The target is the phosphocarrier protein HPr from Bacillota.

Target sequence: MLSKKITIINESGLHARPAAILAQAAMKCDSEITIVTPEKTINPKSILGIMAAAIKKGTEIELQCEGTTEKEDLEKLAQLIESGLGE

Starting nanobody, numbered sequentially along the chain: QVQLVESGGGLVQAGGSLRLSCAASGRTFNALETAWFRQAPGKEREFVAAVNSYGSTDYADSVKGRFTISRDNAKNTVFLQMNSLKPEDTAVYYCAAATLYFEGDDIKIELYWGQGTQVTVSS

In silico complex, binder last:
């Protein structure tokens, strides 16, 4: 398992549009993917699960990837989140 | 548009089981992510479980191992199998669905909610 702590930069947090972008990217990964927030753990392949977590700007999350492609998947998803998920 | 109707709620003793159903009307059911939420009196609505159009699932930590979400695309129906029920599971359970569509380069999401079904777990 590889992990990275990332601070969410989206002004409205992980609302509908960034949630959809993240989930679509996560669905293309072969790793088991988990996002850990201070309050809960979520599967980022679920748009509704991401939105329900109410992740706000400034929240530090831990992105976790486990599997044969864990390094590539972590790097891709981390870069996508750090770039603002299309915002 | 999408309409969601929940059924299967009721009164059950702790340790028992219930199966909730959510029937969807709409031609785009196969593209939907569907979920169950619940709301106990005096509490905020909380996420229970979701299943996306590819069959990937997510569960709240409090229900993992006890609840199973599934979908039947032929019947446009999502199910929540609830086993090992606890009094803490007492709530109104809502079915939700999300659809994605594109307007040019923008991604838009529409959310739909059912009216809810009551689940009461007695000790």
């Amino acid at each position: 398992m590889l992990s990275k702590k990332i601070t969410i930069i989206n002004e409205s947090g992980l609302h509908a549009r960034p949630a959809a972008i993240l989930a679509q990217a996560a669905m293309k990964c072969d790793s088991e993917i988990t996002i850990v927030t201070p309050e809960k753990t979520i599967n980022p392949k679920s748009i509704l699960g991401i939105m329900a977590a109410a992740i706000k700007k400034g929240t530090e999350i831990e992105l976790q990837c486990e599997g044969t492609t864990e390094k590539e998947d972590l790097e891709k998803l981390a870069q996508l989140i750090e770039s603002g998920l299309g915002e | 548009q999408v309409q969601l109707v929940e059924s299967g709620g009721g009164l059950v003793q702790a340790g028992g089981s219930l199966r909730l159903s959510c029937a969807a009307s709409g031609r785009t059911f196969n593209a939907l992510e569907t979920a169950w939420f619940r709301q106990a009196p005096g509490k905020e609505r909380e996420f229970v479980a979701a299943v996306n159009s590819y069959g990937s699932t997510d569960y709240a930590d409090s229900v993992k191992g006890r609840f199973t979400i599934s979908r039947d695309n032929a019947k446009n129906t999502v199910f929540l199998q609830m086993n090992s029920l606890k009094p803490e599971d007492t709530a109104v359970y809502y079915c939700a669905a999300a659809t994605l569509y594109f307007e040019g380069d923008d991604i838009k999401i529409e959310l739909y909610w059912g009216q809810g079904t009551q689940v009461t777990v007695s000790s």

All structures, and every judgment of whether an edit helped or hurt binding, were computed rather than measured.

## Variant 1

The binder's Glu33 to Ile in CDR1, with Ser56 to Tyr and Thr57 to Gln in CDR2, made predicted binding much weaker. No reliable pose emerged. Glu33 had hydrogen-bonded to the target's Ser46 and the backbone of Ile47 and Leu48. Isoleucine's side chain cannot do this, a plausible cause, though the other edits may have contributed.

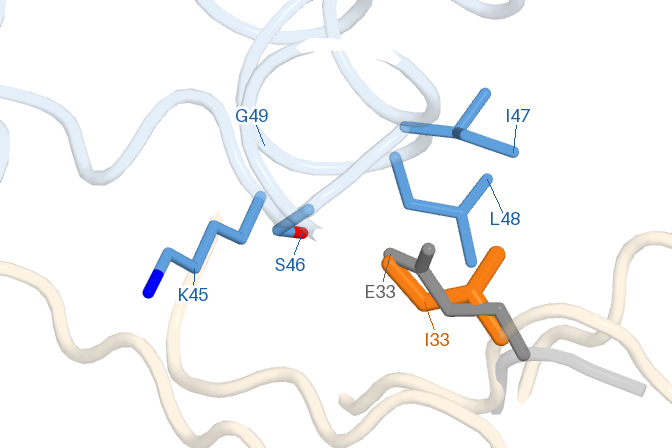
Glu33 to Ile, overlaid on the parent's pose near Ser46, Ile47 and Leu48, with the old side chain gray, the new orange and target residues blue. These views use one predicted model apiece and draw its polar contacts as dashes; the description keeps to bonds found in a majority of the models.

## Variant 2

With Tyr54 to Val and Asp58 to His in CDR2, the nanobody was predicted to bind worse. Valine lost tyrosine's packing on the target's Met27. Histidine still lay against target Asn43 but lacked aspartate's hydrogen bond to its backbone, and binder Asn52 lost its bond to the target's Lys45 backbone.

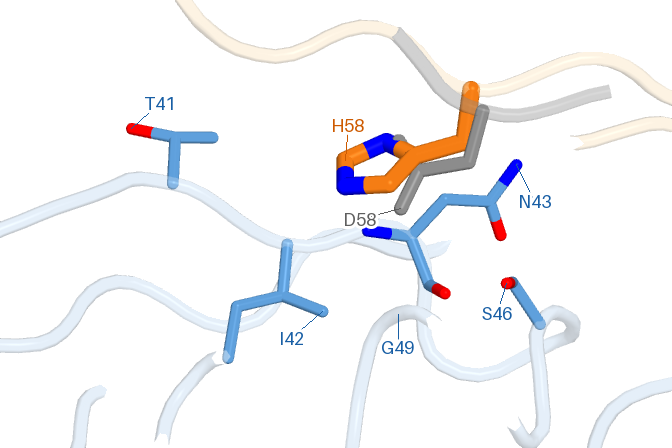
Asp58 to His beside target Ile42, Asn43 and Ser46.

## Variant 3

The CDR3 edits Ala98 to Gly, Leu100 to Ser and Ile109 to Arg were computed to be highly unfavorable. The complex could not be modelled with confidence. Ala98 had rested on the target's Leu48 and Ile109 on its Ala16, so the edits probably stripped away useful nonpolar surface.

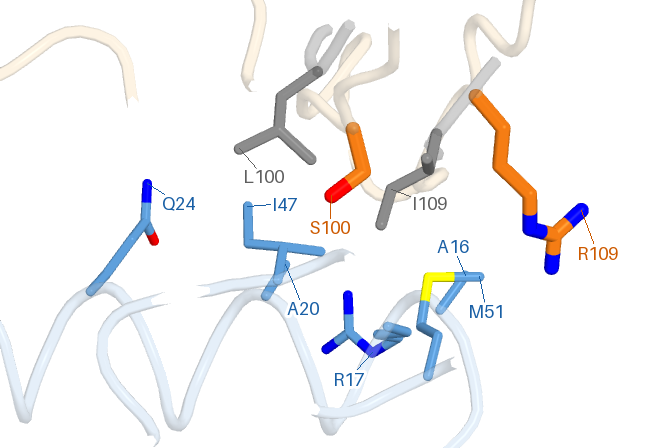
Ile109 to Arg and Leu100 to Ser, overlaid on the parent's pose near target Ala16, Arg17, Gln24 and Ile47.

## Variant 4

Predicted affinity was far lower after Ser56 to Pro in CDR2, with Asp105 to Leu and Asp106 to Gly in CDR3. The pose became uncertain. Glycine could not preserve Asp106's salt bridge to the target's Arg17, and proline may have strained CDR2, but neither effect was isolated.

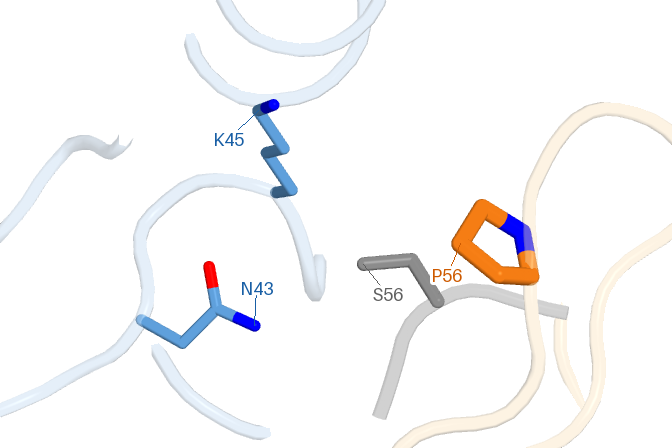
Ser56 to Pro near target Asn43 and Lys45.

## Variant 5

Asn52 to Phe, Asp58 to Asn and Leu100 to Gly were predicted to impair binding. The binder shifted, and Asn52's hydrogen bond to the target's Lys45 disappeared, as did those from binder residues 57 and 58 to target Asn43. New packing on the target's Leu48 and Gln24 apparently did not compensate.

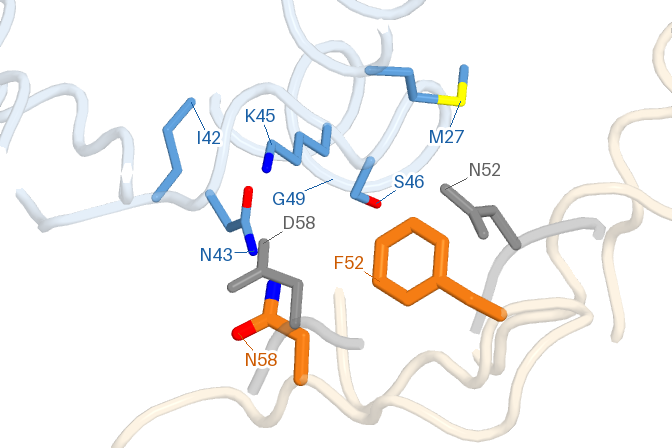
Asp58 to Asn and Asn52 to Phe near target Asn43, Lys45 and Ser46.

## Variant 6

Leu32 to Tyr in CDR1, with Asp106 to Arg and Ile109 to Val in CDR3, made predicted binding much stronger. This variant became the parent.

Leu32 had made no consistent contact, whereas tyrosine packed against the target's Ala23 and Ile47 and hydrogen-bonded to its Lys45 backbone. That pairing of a ring with a polar tip is the likeliest source of the gain, though it was not tested alone. Valine kept the contact with target Ala16. Arg106 replaced a salt bridge with a like charge near target Arg17, so that bridge was evidently dispensable here.

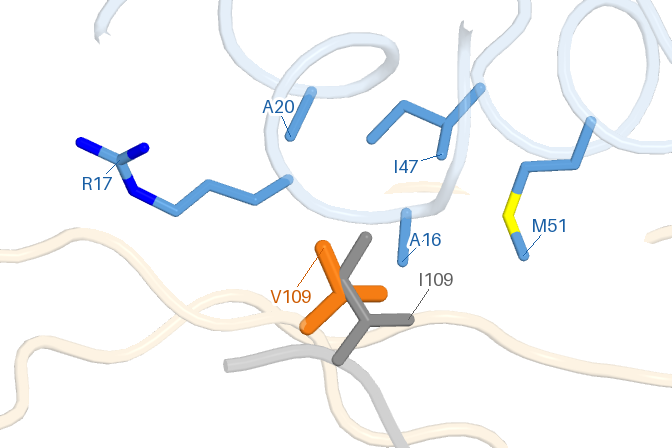
Ile109 to Val near target Ala16, Ala20 and Met51.

## Variant 7

The combination of Tyr54 to Ile, Leu100 to His and Val109 to Glu was predicted to bind far worse. It had no dependable pose. In the parent, these residues packed on the target: Tyr54 on Met27, Leu100 on Gln24 and Ile47, and Val109 on Ala16. Histidine and glutamate probably suited these largely nonpolar surfaces poorly.

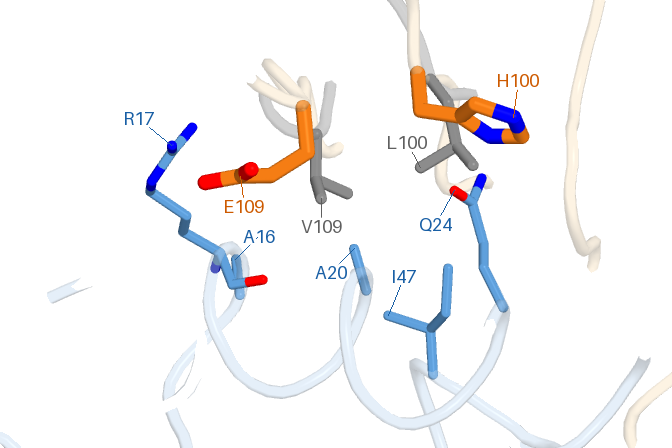
Val109 to Glu and Leu100 to His near target Ala16, Gln24 and Ile47.

## Variant 8

Phe102 to Tyr and Ile107 to Leu, both in CDR3, were predicted to improve binding. Both were carried forward into the new parent. Ile107 had packed on the target's Arg17 and Ile21; leucine packed on Ala20 and Ile21, and its backbone hydrogen-bonded to Arg17. Tyr102 only grazed target Gln24, so leucine's different branching seems the likelier explanation.

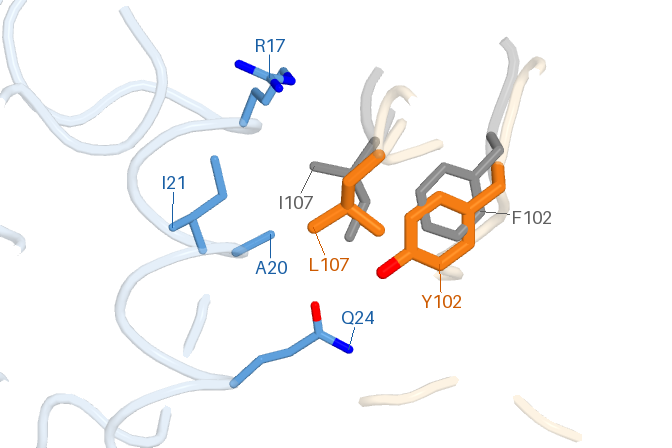
Ile107 to Leu and Phe102 to Tyr near target Arg17, Ala20, Ile21 and Gln24.

## Variant 9

Predicted affinity was much lower with Ala50 to Val and Thr57 to Asp in CDR2. Valine pressed against the target's Ser46, while residue 57 lost its backbone hydrogen bond to target Asn43. Binder Tyr32 also lost its hold on the target's Ala23, Lys45 and Ile47, suggesting a disturbance beyond the edited loop.

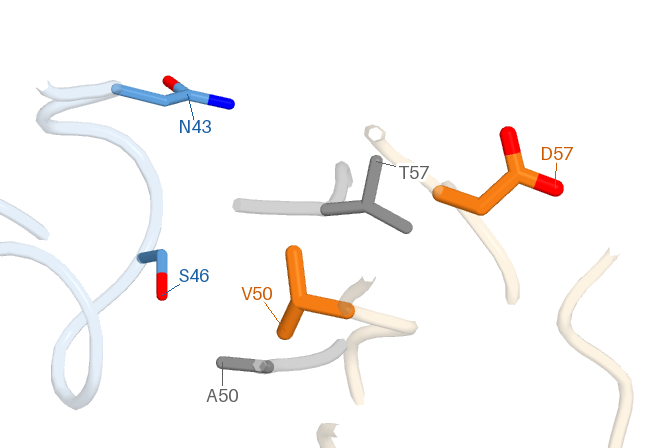
Ala50 to Val and Thr57 to Asp near target Asn43 and Ser46.

## Variant 10

Tyr32 to Thr, Tyr54 to Phe and Arg106 to Gly left predicted binding far weaker. Tyr32 had spanned the target's Ala23, Met27 and Ile47 and bonded to its Lys45 backbone; threonine merely brushed Ile47. Phe54 still packed on Met27, while Gly106 gave up packing on target Arg17. The shortened residue 32 probably cost most.

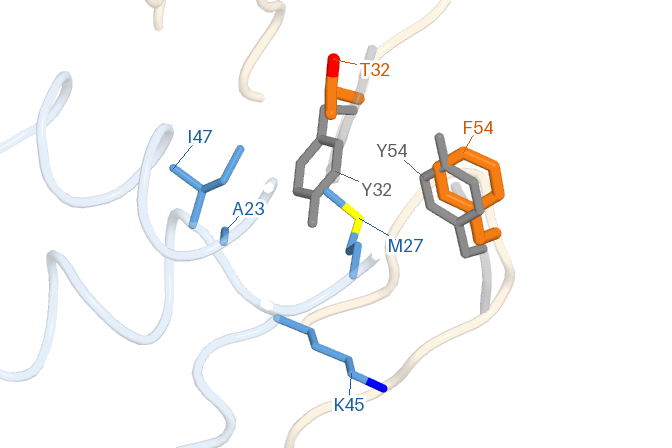
Tyr32 to Thr and Tyr54 to Phe near target Ala23, Met27, Lys45 and Ile47.

## Variant 11

Glu33 to Asp together with Tyr54 to Asp was computed to be very unfavorable. No trustworthy pose was found. Asp33 kept the charge but may have been too short to bond with the target's Ser46, Ile47 and Leu48. Asp54 put a charge where a ring had met the target's nonpolar Met27.

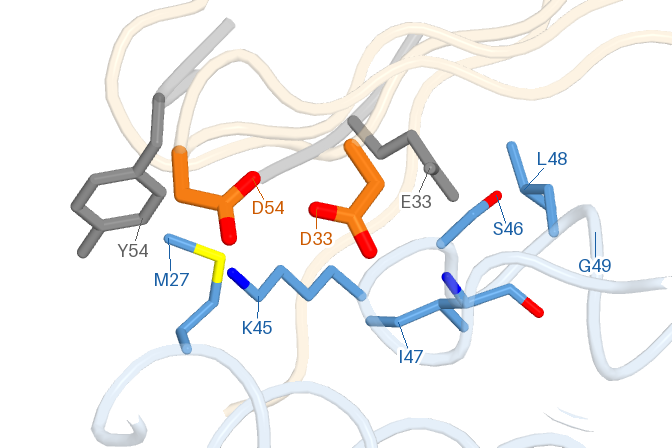
Glu33 to Asp and Tyr54 to Asp, overlaid on the parent's pose near target Met27, Ser46, Ile47 and Leu48.

## Variant 12

Glu33 to Met and the CDR3 edit Leu111 to Val were predicted to impair binding severely. The binder's placement was unresolved. Leu111 had only skimmed the target's Leu48 and Met51, so suspicion falls on Met33, which has roughly glutamate's reach but no carboxylate to accept hydrogen bonds.

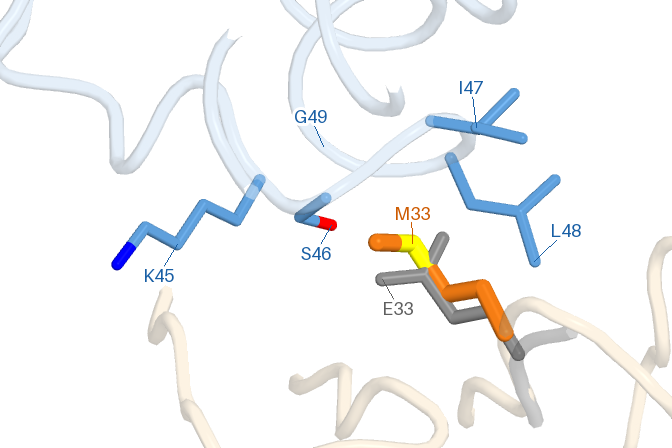
Glu33 to Met, overlaid on the parent's pose near target Ser46, Ile47 and Leu48.

## Variant 13

With Glu33 to Phe and Leu107 to Val, the binder was predicted to bind much worse. Again the pose was unreliable. Phenylalanine could not reproduce glutamate's hydrogen bonds at the start of the target's Ile47 helix, and valine may have fallen short of target Ala20 and Ile21.

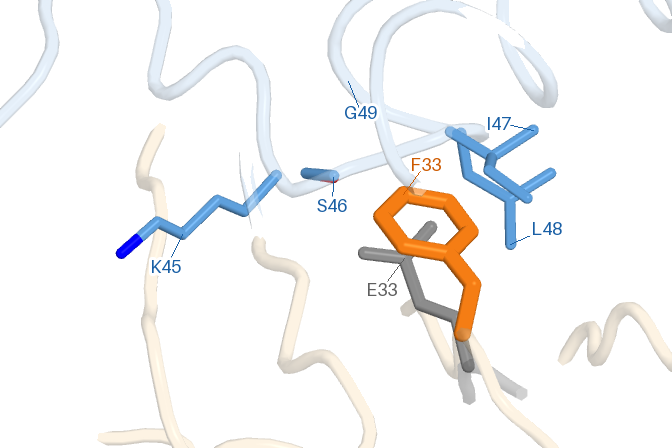
Glu33 to Phe, overlaid on the parent's pose near target Ser46, Ile47 and Leu48.

## Variant 14

Predicted affinity dropped sharply after Ala97 to Pro and Leu107 to Phe in CDR3. Phenylalanine kept packing on the target's Ala20 but lost Ile21 and the backbone bond to Arg17. Binder Tyr32 lost contact with target Ala23 and its bond to Lys45. Either the bulky ring or the rigid proline could have unsettled the fit.

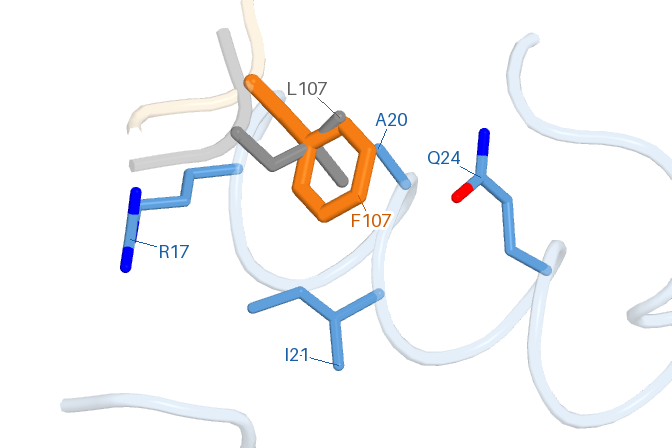
Leu107 to Phe near target Arg17, Ala20 and Ile21.

## Variant 15

Thr57 to Tyr, Leu100 to Phe and Leu107 to Met were computed to be strongly unfavorable. The local contacts do not explain this: all three positions kept theirs, with Phe100 adding the target's Ala20 and Met107 its Gln24. However, binder Tyr32 came away from target Ala23, Lys45 and Ile47, perhaps displaced by the added bulk.

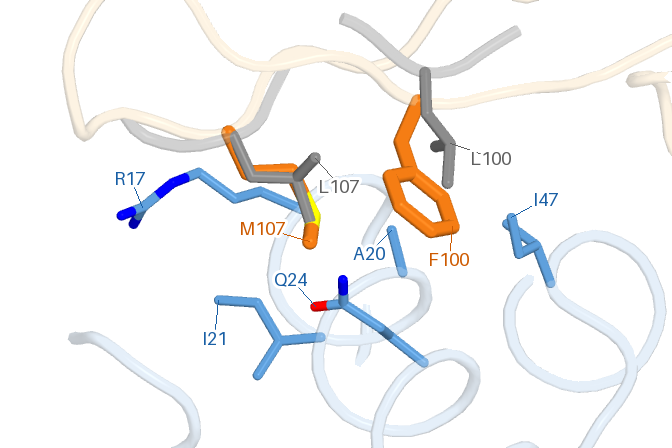
Leu107 to Met and Leu100 to Phe near target Ala20, Ile21, Gln24 and Ile47.

## Variant 16

Predicted binding was weaker with Tyr54 to Pro and Ser56 to Asn. Proline still packed on the target's Met27 and asparagine on its Lys45. The cost may have come from losing Ser56's hydrogen bond to target Asn43 and binder Tyr32's packing on target Ala23.

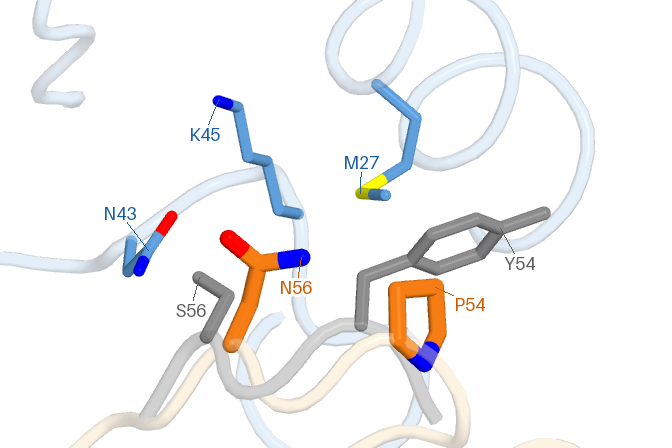
Ser56 to Asn and Tyr54 to Pro near target Met27, Asn43 and Lys45.

## Variant 17

Ser56 to Gly, Ala96 to Glu and Leu111 to Arg were predicted to impair binding greatly. Glycine lost serine's contacts with the target's Asn43 and Lys45. Glu96 and Arg111 packed on target Leu48 and Met51 respectively, probably poor surroundings for charges. Binder Tyr32 again lost its grip on target Ala23, Lys45 and Ile47.

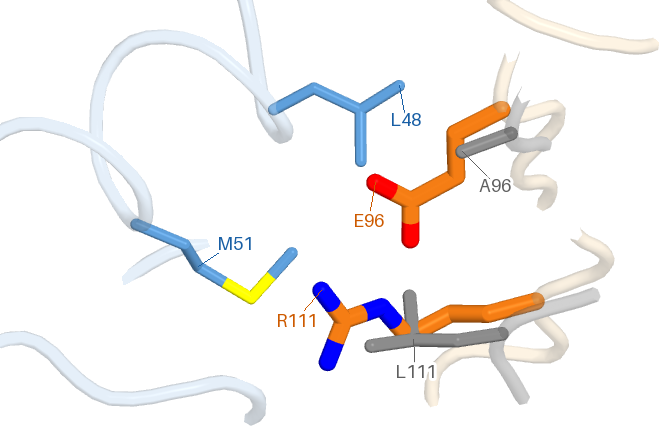
Leu111 to Arg and Ala96 to Glu near target Leu48 and Met51.

## What the predictions favor

Variant 8 was the best overall, with a confidently modelled interface and far stronger predicted binding than the start. It carried Leu32 to Tyr, Phe102 to Tyr, Asp106 to Arg, Ile107 to Leu and Ile109 to Val.

Final sequence: QVQLVESGGGLVQAGGSLRLSCAASGRTFNAYETAWFRQAPGKEREFVAAVNSYGSTDYADSVKGRFTISRDNAKNTVFLQMNSLKPEDTAVYYCAAATLYYEGDRLKVELYWGQGTQVTVSS

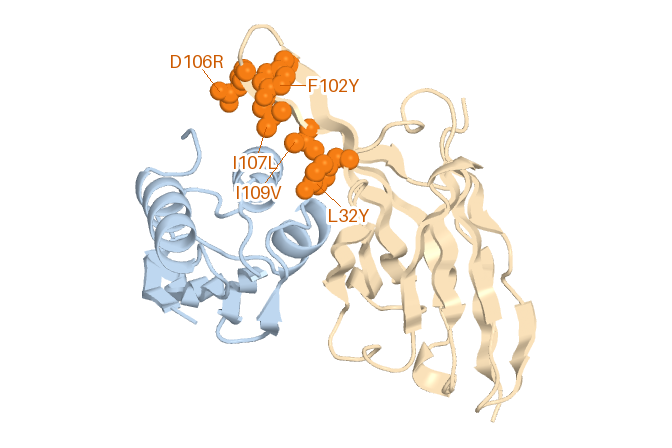
The final complex, with the target pale blue, the binder pale orange and side chains differing from the start as orange spheres.

Edits always came in groups, so preferences at single positions remain inferences. The predictions favored glutamate at binder position 33, bonding to the target's Ser46 and the backbone of Ile47 and Leu48; every variant replacing it lost a reliable pose. They also favored tyrosine at 32, combining packing on target Ala23, Met27 and Ile47 with a bond to the Lys45 backbone.

Around these anchors, the binder's Asn52, Ser56 and Thr57 supplied hydrogen bonds to the target's Asn43 and Lys45, and Tyr54 covered Met27. Binder Ala35, Ala98 and framework Phe37 and Phe47 gave nonpolar cover to target Leu48. In CDR3, the predictions favored moderate aliphatic side chains: Leu100 against target Gln24 and Ile47, Leu107 against Ala20 and Ile21, and Val109 against Ala16.

They argued against charges facing the target's Ala16, Met27, Leu48 or Met51, against losing CDR2's hydrogen bonds, and against added bulk that gains local contacts while dislodging the binder's Tyr32.